# Swaps in a minibinder for a Vulcanisaeta protein

The target is a glutamine amidotransferase-related protein from Vulcanisaeta.

Target sequence: MSGLSWYPGRVSRLRGPRVPHIGWDLVKAVKPCELLNDDGYFYFMHSYAVINPGNEVPYSGITHYGGDNILSVLCDEGALTFGVQFHPEKSSRNGLGVLRRFIELTRK

Starting binder: EKYKKYKPFKLKIETNEEGLKKLIKLFKKLSKEIFGEDDYEFEVEPDKKEKKNFNILPYYLTLKIIQ

The predicted pose of the binder on its target:
Amino acid sequence: MSGLSWYPGRVSRLRGPRVPHIGWDLVKAVKPCELLNDDGYFYFMHSYAVINPGNEVPYSGITHYGGDNILSVLCDEGALTFGVQFHPEKSSRNGLGVLRRFIELTRK
Amino acid sequence: EKYKKYKPFKLKIETNEEGLKKLIKLFKKLSKEIFGEDDYEFEVEPDKKEKKNFNILPYYLTLKIIQ
Repeated sequence: MSGLSWYPGRVSRLRGPRVPHIGWDLVKAVKPCELLNDDGYFYFMHSYAVINPGNEVPYSGITHYGGDNILSVLCDEGALTFGVQFHPEKSSRNGLGVLRRFIELTRK
Repeated sequence: EKYKKYKPFKLKIETNEEGLKKLIKLFKKLSKEIFGEDDYEFEVEPDKKEKKNFNILPYYLTLKIIQ
């Protein structure tokens, strides 16, 4: 249960172009999620990610990096379980927006 | 109306110690703006199994409504 891995996607080391992946990069909103209502730029700093997640993974945000699609937003509203690969605390207004949406979600 | 009381909402974020302190400050500020005074409880749990050389750990932010 502790689906905290947090889903069957496997974490792997990034393949490039540079590792770690550091800096602002685009998150594409590819599936509906209360945390993310549109594409946006967020700050990344990591060497590992879920790479090319399959449809069994409840992702809603994807970031293209080094020829791969990495999971950048996990959104399982039915399980009230979410995750982000980027650093909201370093992502300025966009990061604050994600945090605000998460908090507002608990209010409903 | 709201029979889903006390069901936690969980957000997983990977960050370092400095980032965690900033996240906690932002979380408290936003919660106060949205809920008013202290009508909430949140927990921060590091994933202690992850000892990375990058000083970056996954953290689980759990928010519960206190009523």

Every structure and every shift in binding described here comes from computation, and none has been checked by measurement.

## The helix, third strand and loop

What does S31A do in the binder's helix?

Prediction: It ranks about level with the starting design, which remains the current lead. Serine and alanine both only graze target Ile103, so the hydroxyl seems to add little. Elsewhere, binder Ile56 loses contact with target Met45 at no evident cost.

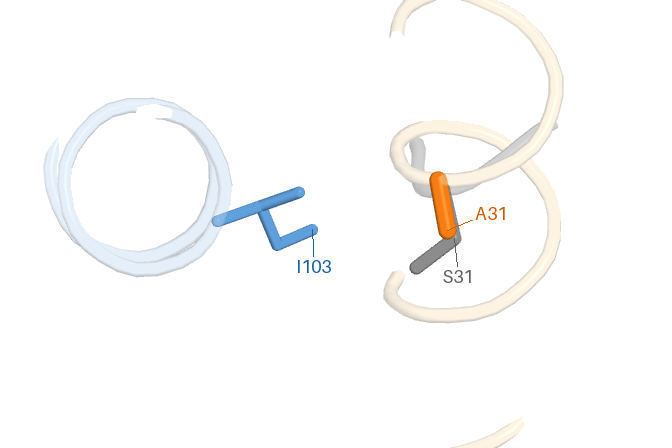
S31A beside target Ile103, with the old side chain gray, the new one orange and target residues blue. In every panel, a dashed line is a polar contact in that particular model; the discussion ignores those that don't recur across predictions.

How does Y60R fare on the binder's third strand?

Prediction: The ranking hardly moves, and the swap is left behind. Tyrosine rests against target Trp6 and hydrogen-bonds to it, while arginine finds no lasting partner. Binder Glu14 also loses its hydrogen bonds, and binder Ile34 reaches target Arg100. The tyrosine's contacts appear dispensable.

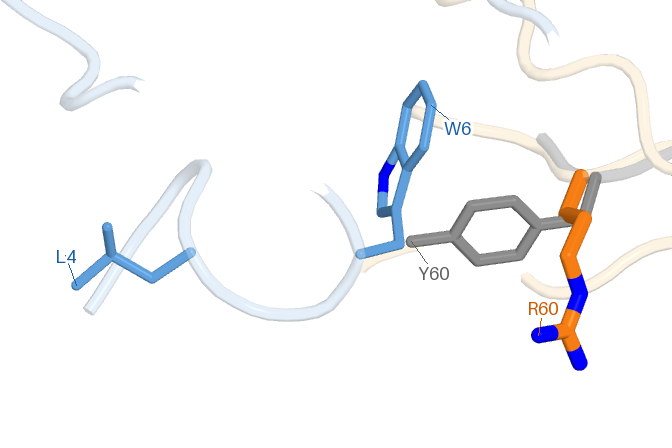
Y60R with target Leu4 and Trp6.

What follows from K49I, in a binder loop?

Prediction: The variant ranks worse than the current lead. Neither lysine nor isoleucine touches the target consistently, yet the binder docks differently. The contacts do not explain the loss.

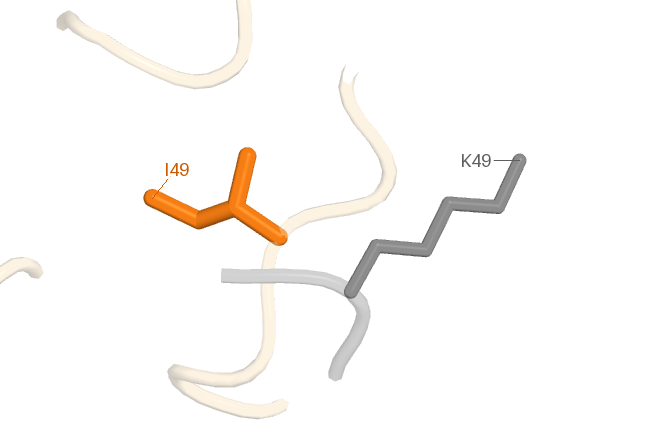
K49I, with no target residue near enough to draw.

## The first strand and its helical neighbours

How does the binder's first strand respond to F9W+L11Y?

Prediction: By the model, it is far less likely to bind. In the current lead, Phe9 nestles among target Leu80, Phe102, Leu105 and Thr106, and Leu11 lies against target Phe82, Gly83 and Phe102. The variant cannot be placed on the target with confidence. Larger rings may crowd this hydrophobic patch, though neither swap can be blamed alone.

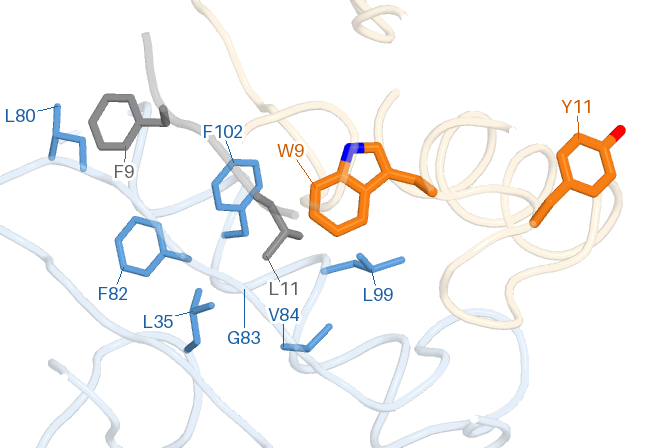
F9W+L11Y overlaid on the earlier design's pose, with target residues including Leu80, Phe82 and Phe102.

What comes of L23M+L63M, in the helix and third strand?

Prediction: This step ranks worse. Binder Met23 keeps leucine's contacts with target Glu89 and Leu99 and adds Pro88, which binder Ile13 stops touching. Binder Met63 holds target Thr106 but loses Ile103. Branched leucine may fit one or both sites more snugly than flexible methionine.

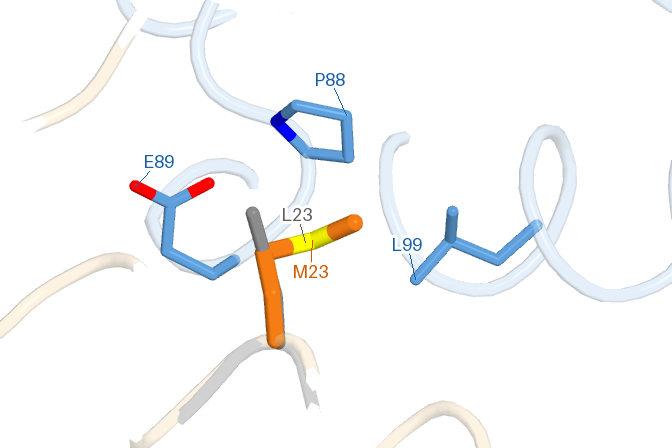
The L23M swap with target Pro88, Glu89 and Leu99.

What happens with E14P+L23K, in the first strand and helix?

Prediction: The design ranks far worse, and no reliable binding arrangement emerges. Binder Glu14 had hydrogen-bonded to target Gln85 and, through its backbone, to His87. Proline has no backbone NH and suits strands poorly, while lysine brings a charge to where Leu23 met target Leu99. Either could be responsible.

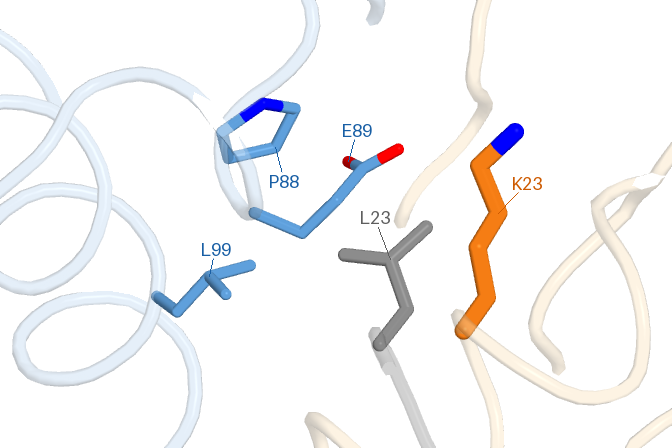
The L23K swap with target Pro88, Glu89 and Leu99.

Where does E14H+L30Y, also in the first strand and helix, leave the binder?

Prediction: It ranks worse than the current lead. Binder His14 keeps the backbone bond to target His87 and gains a bond to Val84's backbone, but only leans on Gln85. Binder Tyr30 meets target Leu99, Arg100 and Ile103, as leucine did.

Nearby, binder Leu26 slips off target Glu89, while binder Leu23 gains Pro88. The bulkier tyrosine might nudge the helix, but the effects of the two swaps cannot be separated.

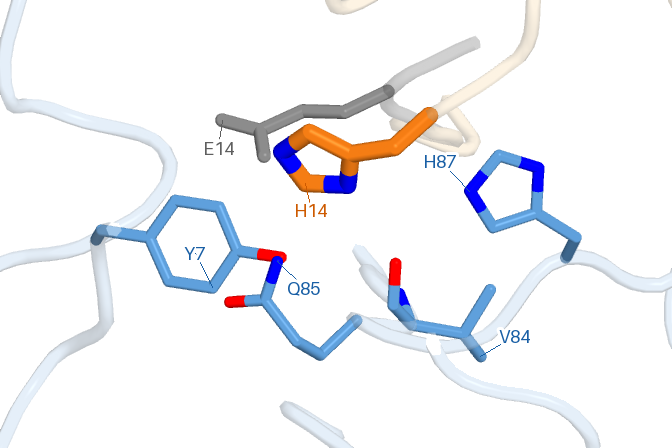
The E14H swap with target Tyr7, Val84, Gln85 and His87.

## The loop and the strand edge

What does N53D do in the binder's loop?

Prediction: Binding is about as likely as before, by the model, so the swap is not kept. Neither asparagine nor aspartate makes a persistent target contact here, leaving the new charge without a partner.

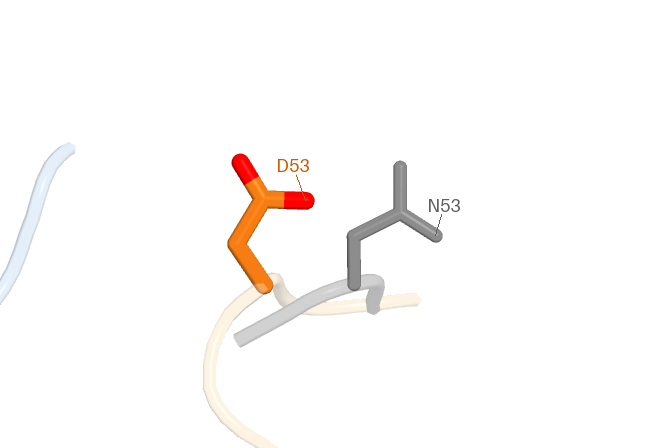
N53D, with no target residue close enough to show.

How does K10R+L11Y play out on the first strand?

Prediction: The pair ranks worse. Binder Lys10 had touched target Trp6 and formed backbone hydrogen bonds with Leu80 and Phe82, pairing binder and target as neighbouring strands. The binder now sits differently, and neither Arg10 nor Tyr11 holds a contact. Arginine can make the same backbone bonds as lysine, so suspicion falls on tyrosine, although it is never tried alone.

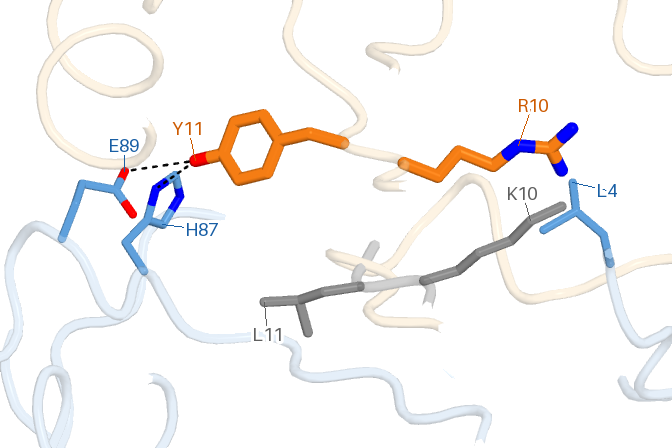
K10R+L11Y with the designs superimposed, showing target Leu4, His87 and Glu89.

## The helix face

What is the effect of E33F on the binder's helix?

Prediction: By the model, the variant is less likely to bind. Glutamate forms a salt bridge with target Arg100, whereas phenylalanine only brushes that residue, and the binder's placement changes. The charge pair probably helps position the helix.

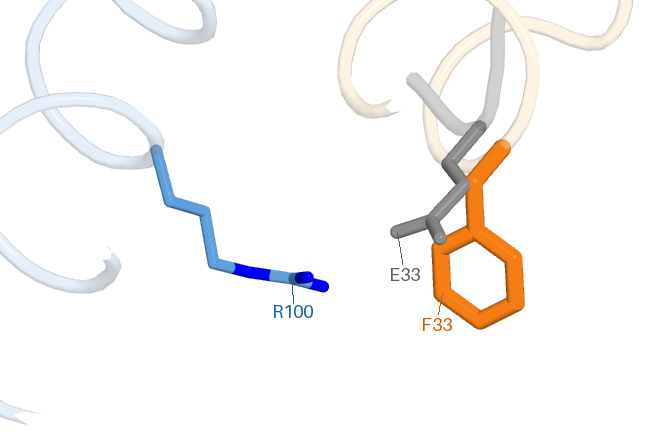
E33F beside target Arg100.

What does F27M+F35L do along the same helix?

Prediction: It ranks far better and becomes the current lead, so both swaps carry forward. Binder Met27 keeps phenylalanine's contacts with target Phe102 and Ile103 and also reaches Leu99. Binder Leu35 meets target Ile103 and Arg107, as its predecessor did.

Binder Ile34 trades target Arg107 for Arg100, and binder Tyr60 loses its hydrogen bond to target Trp6. Replacing two rigid rings with slimmer hydrophobic side chains may let the two helices settle together more comfortably. Neither swap is tested separately, so the credit belongs to the pair.

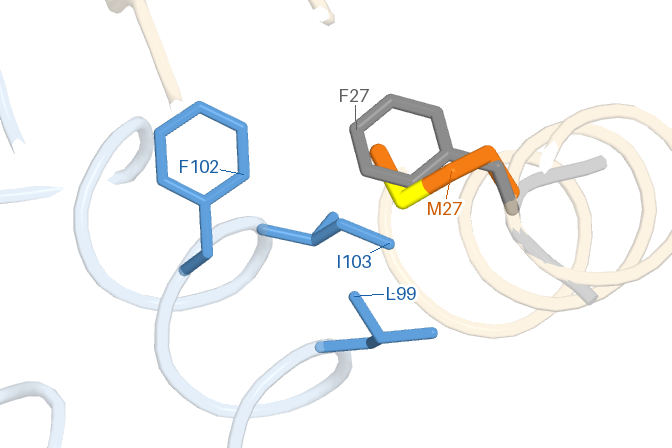
The F27M swap with target Leu99, Phe102 and Ile103.

## Along the first strand and into the loops

How does the first strand take L11A?

Prediction: This step ranks far worse than the current lead. Leucine's packing against target Phe82, Gly83 and Phe102 disappears, and the binder adopts another orientation. Alanine is probably too short to fill the site. Together with the tyrosine variants, this suggests a space suited to a medium-sized hydrophobic side chain.

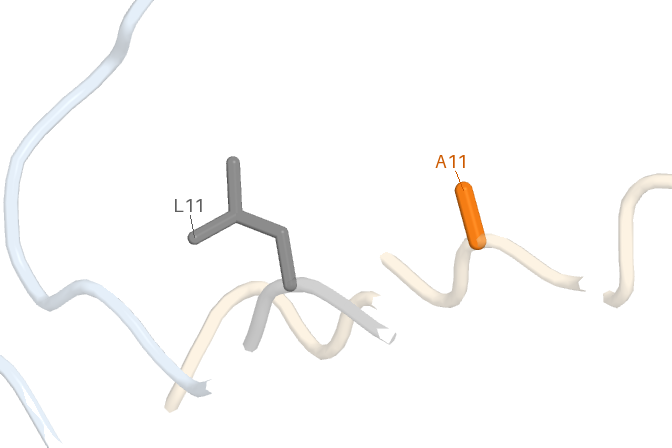
L11A with the designs superimposed and no target residue within drawing range.

What about T15V, farther along that strand?

Prediction: The ranking is essentially unchanged, and threonine stays. Its hydrogen bond to target Glu89 is lost, and valine, similar in shape but lacking the hydroxyl, only skims His87 and Glu89. That bond seems to contribute little in this design.

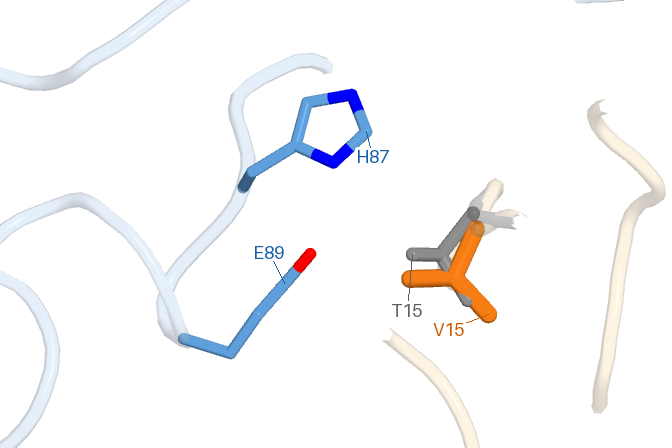
T15V with target His87 and Glu89.

How does F9Y+D38L, in the first strand and a loop, compare?

Prediction: The variant is far less likely to bind, by the model, and it docks differently. Of phenylalanine's target partners, binder Tyr9 keeps only Thr106, losing Leu80, Phe102 and Leu105. Binder Asp38 had been at the fringe of target Arg107, and Leu38 makes no stable contact. A hydroxyl may be hard to accommodate in the hydrophobic pocket, but removing a negative charge near arginine could also matter.

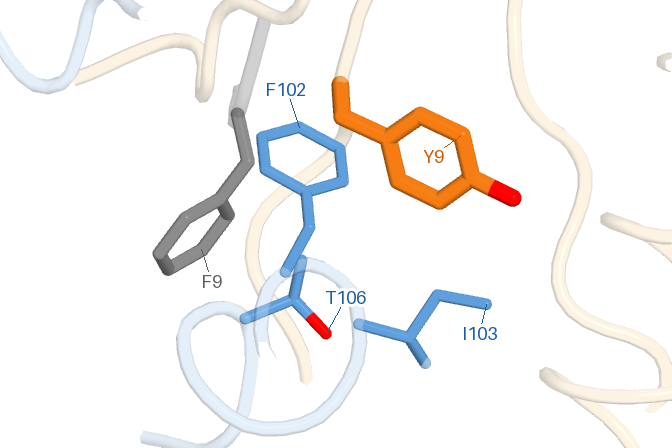
The F9Y swap with the designs superimposed, showing target Phe102, Ile103 and Thr106.

What does the loop swap N53D do in the design carrying F27M+F35L?

Prediction: It ranks better and is kept in the current lead. Where asparagine had no regular partner, aspartate hydrogen-bonds to target Ser47, and neighbouring binder Phe54 gains contact with target Pro20. A carboxylate is a good hydrogen-bond acceptor and may anchor the loop. The same swap was neutral in the starting design, so its value appears to depend on the rest of the binder.

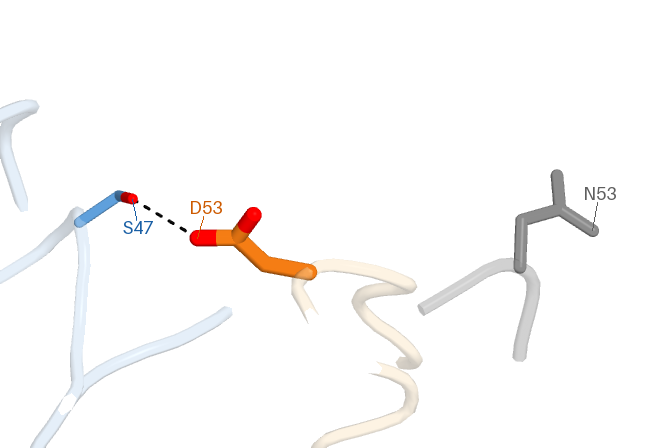
N53D with the designs superimposed, beside target Ser47.

What results from T15V+K22E, in the first strand and helix?

Prediction: The combination ranks worse, even though binder Asp53 adds a bond to the backbone of target Ser47. Binder Val15 again gives up the hydrogen bond to target Glu89. Binder Glu22 lies against Glu89 as lysine did, now putting like charges together. T15V alone was neutral in the previous lead, so repulsion is a plausible cause, perhaps compounded by the missing bond.

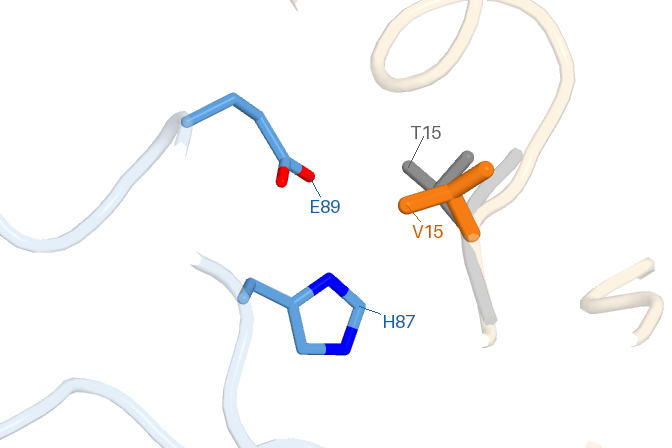
The T15V swap beside target His87 and Glu89.

How does I13V+E14K fare on the first strand?

Prediction: It ranks about the same, and the current lead stands. Binder Val13 touches target Pro88 just as isoleucine does. Binder Lys14 loses glutamate's hydrogen bonds to target Gln85 and the Gly3 backbone, but rests on Trp6 and keeps its own backbone bond to His87. Binder Asp53 also engages target Ser47 more closely. Position 14 seems not to need a negative charge, although gains may be offsetting losses.

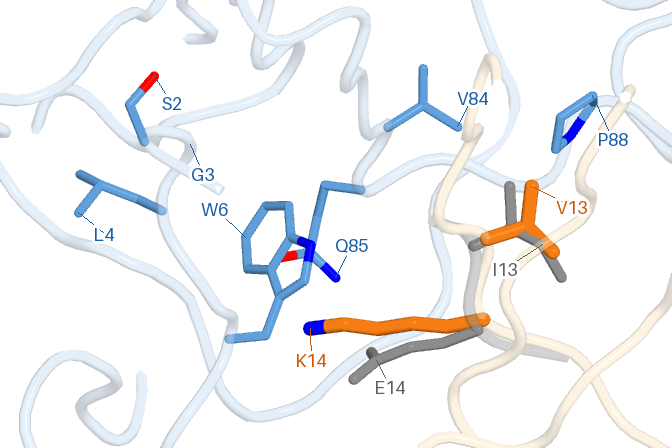
I13V+E14K with target residues including Gly3, Trp6, Gln85 and Pro88.

## The whole interface

The best design overall carries F27M+F35L+N53D. It ranks far better than the start, and its interface is predicted with confidence.

Final binder: EKYKKYKPFKLKIETNEEGLKKLIKLMKKLSKEILGEDDYEFEVEPDKKEKKDFNILPYYLTLKIIQ

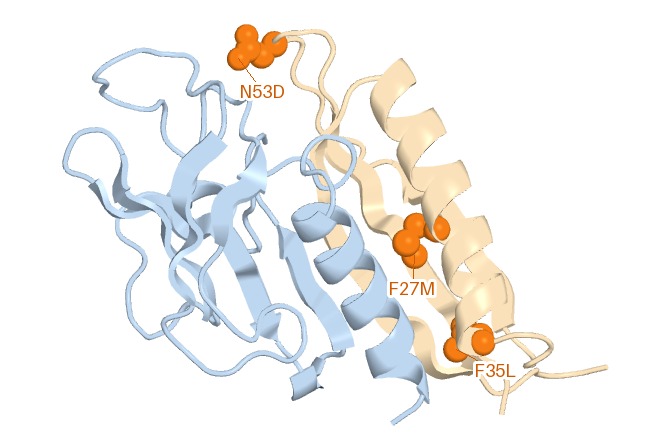
The final complex, with the target pale blue, the binder pale orange and the side chains that differ from the start as orange spheres.

What does this target want from a binder?

The predictions favor a strand that pairs, through the backbones of binder Lys10 and Lys12, with target Leu80, Phe82 and Val84. Binder Phe9 and Leu11 fill the adjoining hydrophobic patch around target Phe102, and the evidence is clearest for keeping leucine at 11. Binder positions 13 to 15 appear more tolerant.

Against the target helix, the predictions favor nonaromatic hydrophobic side chains: binder Leu23, Leu26, Met27, Leu30, Ile34 and Leu35, with Leu63 from the third strand. Around the edge, they favor binder Glu33 opposite target Arg100, binder Lys22 beside target Glu89 and, with the revised helix, binder Asp53 at target Ser47.

The modelled results argue against shrinking binder position 11, replacing the salt bridge at 33 with a ring, or putting isoleucine at 49. Paired swaps give more tentative warnings against larger rings at 9 or 11, proline at 14, an acid at 22, lysine at 23, methionine at 23 or 63, and tyrosine at 30.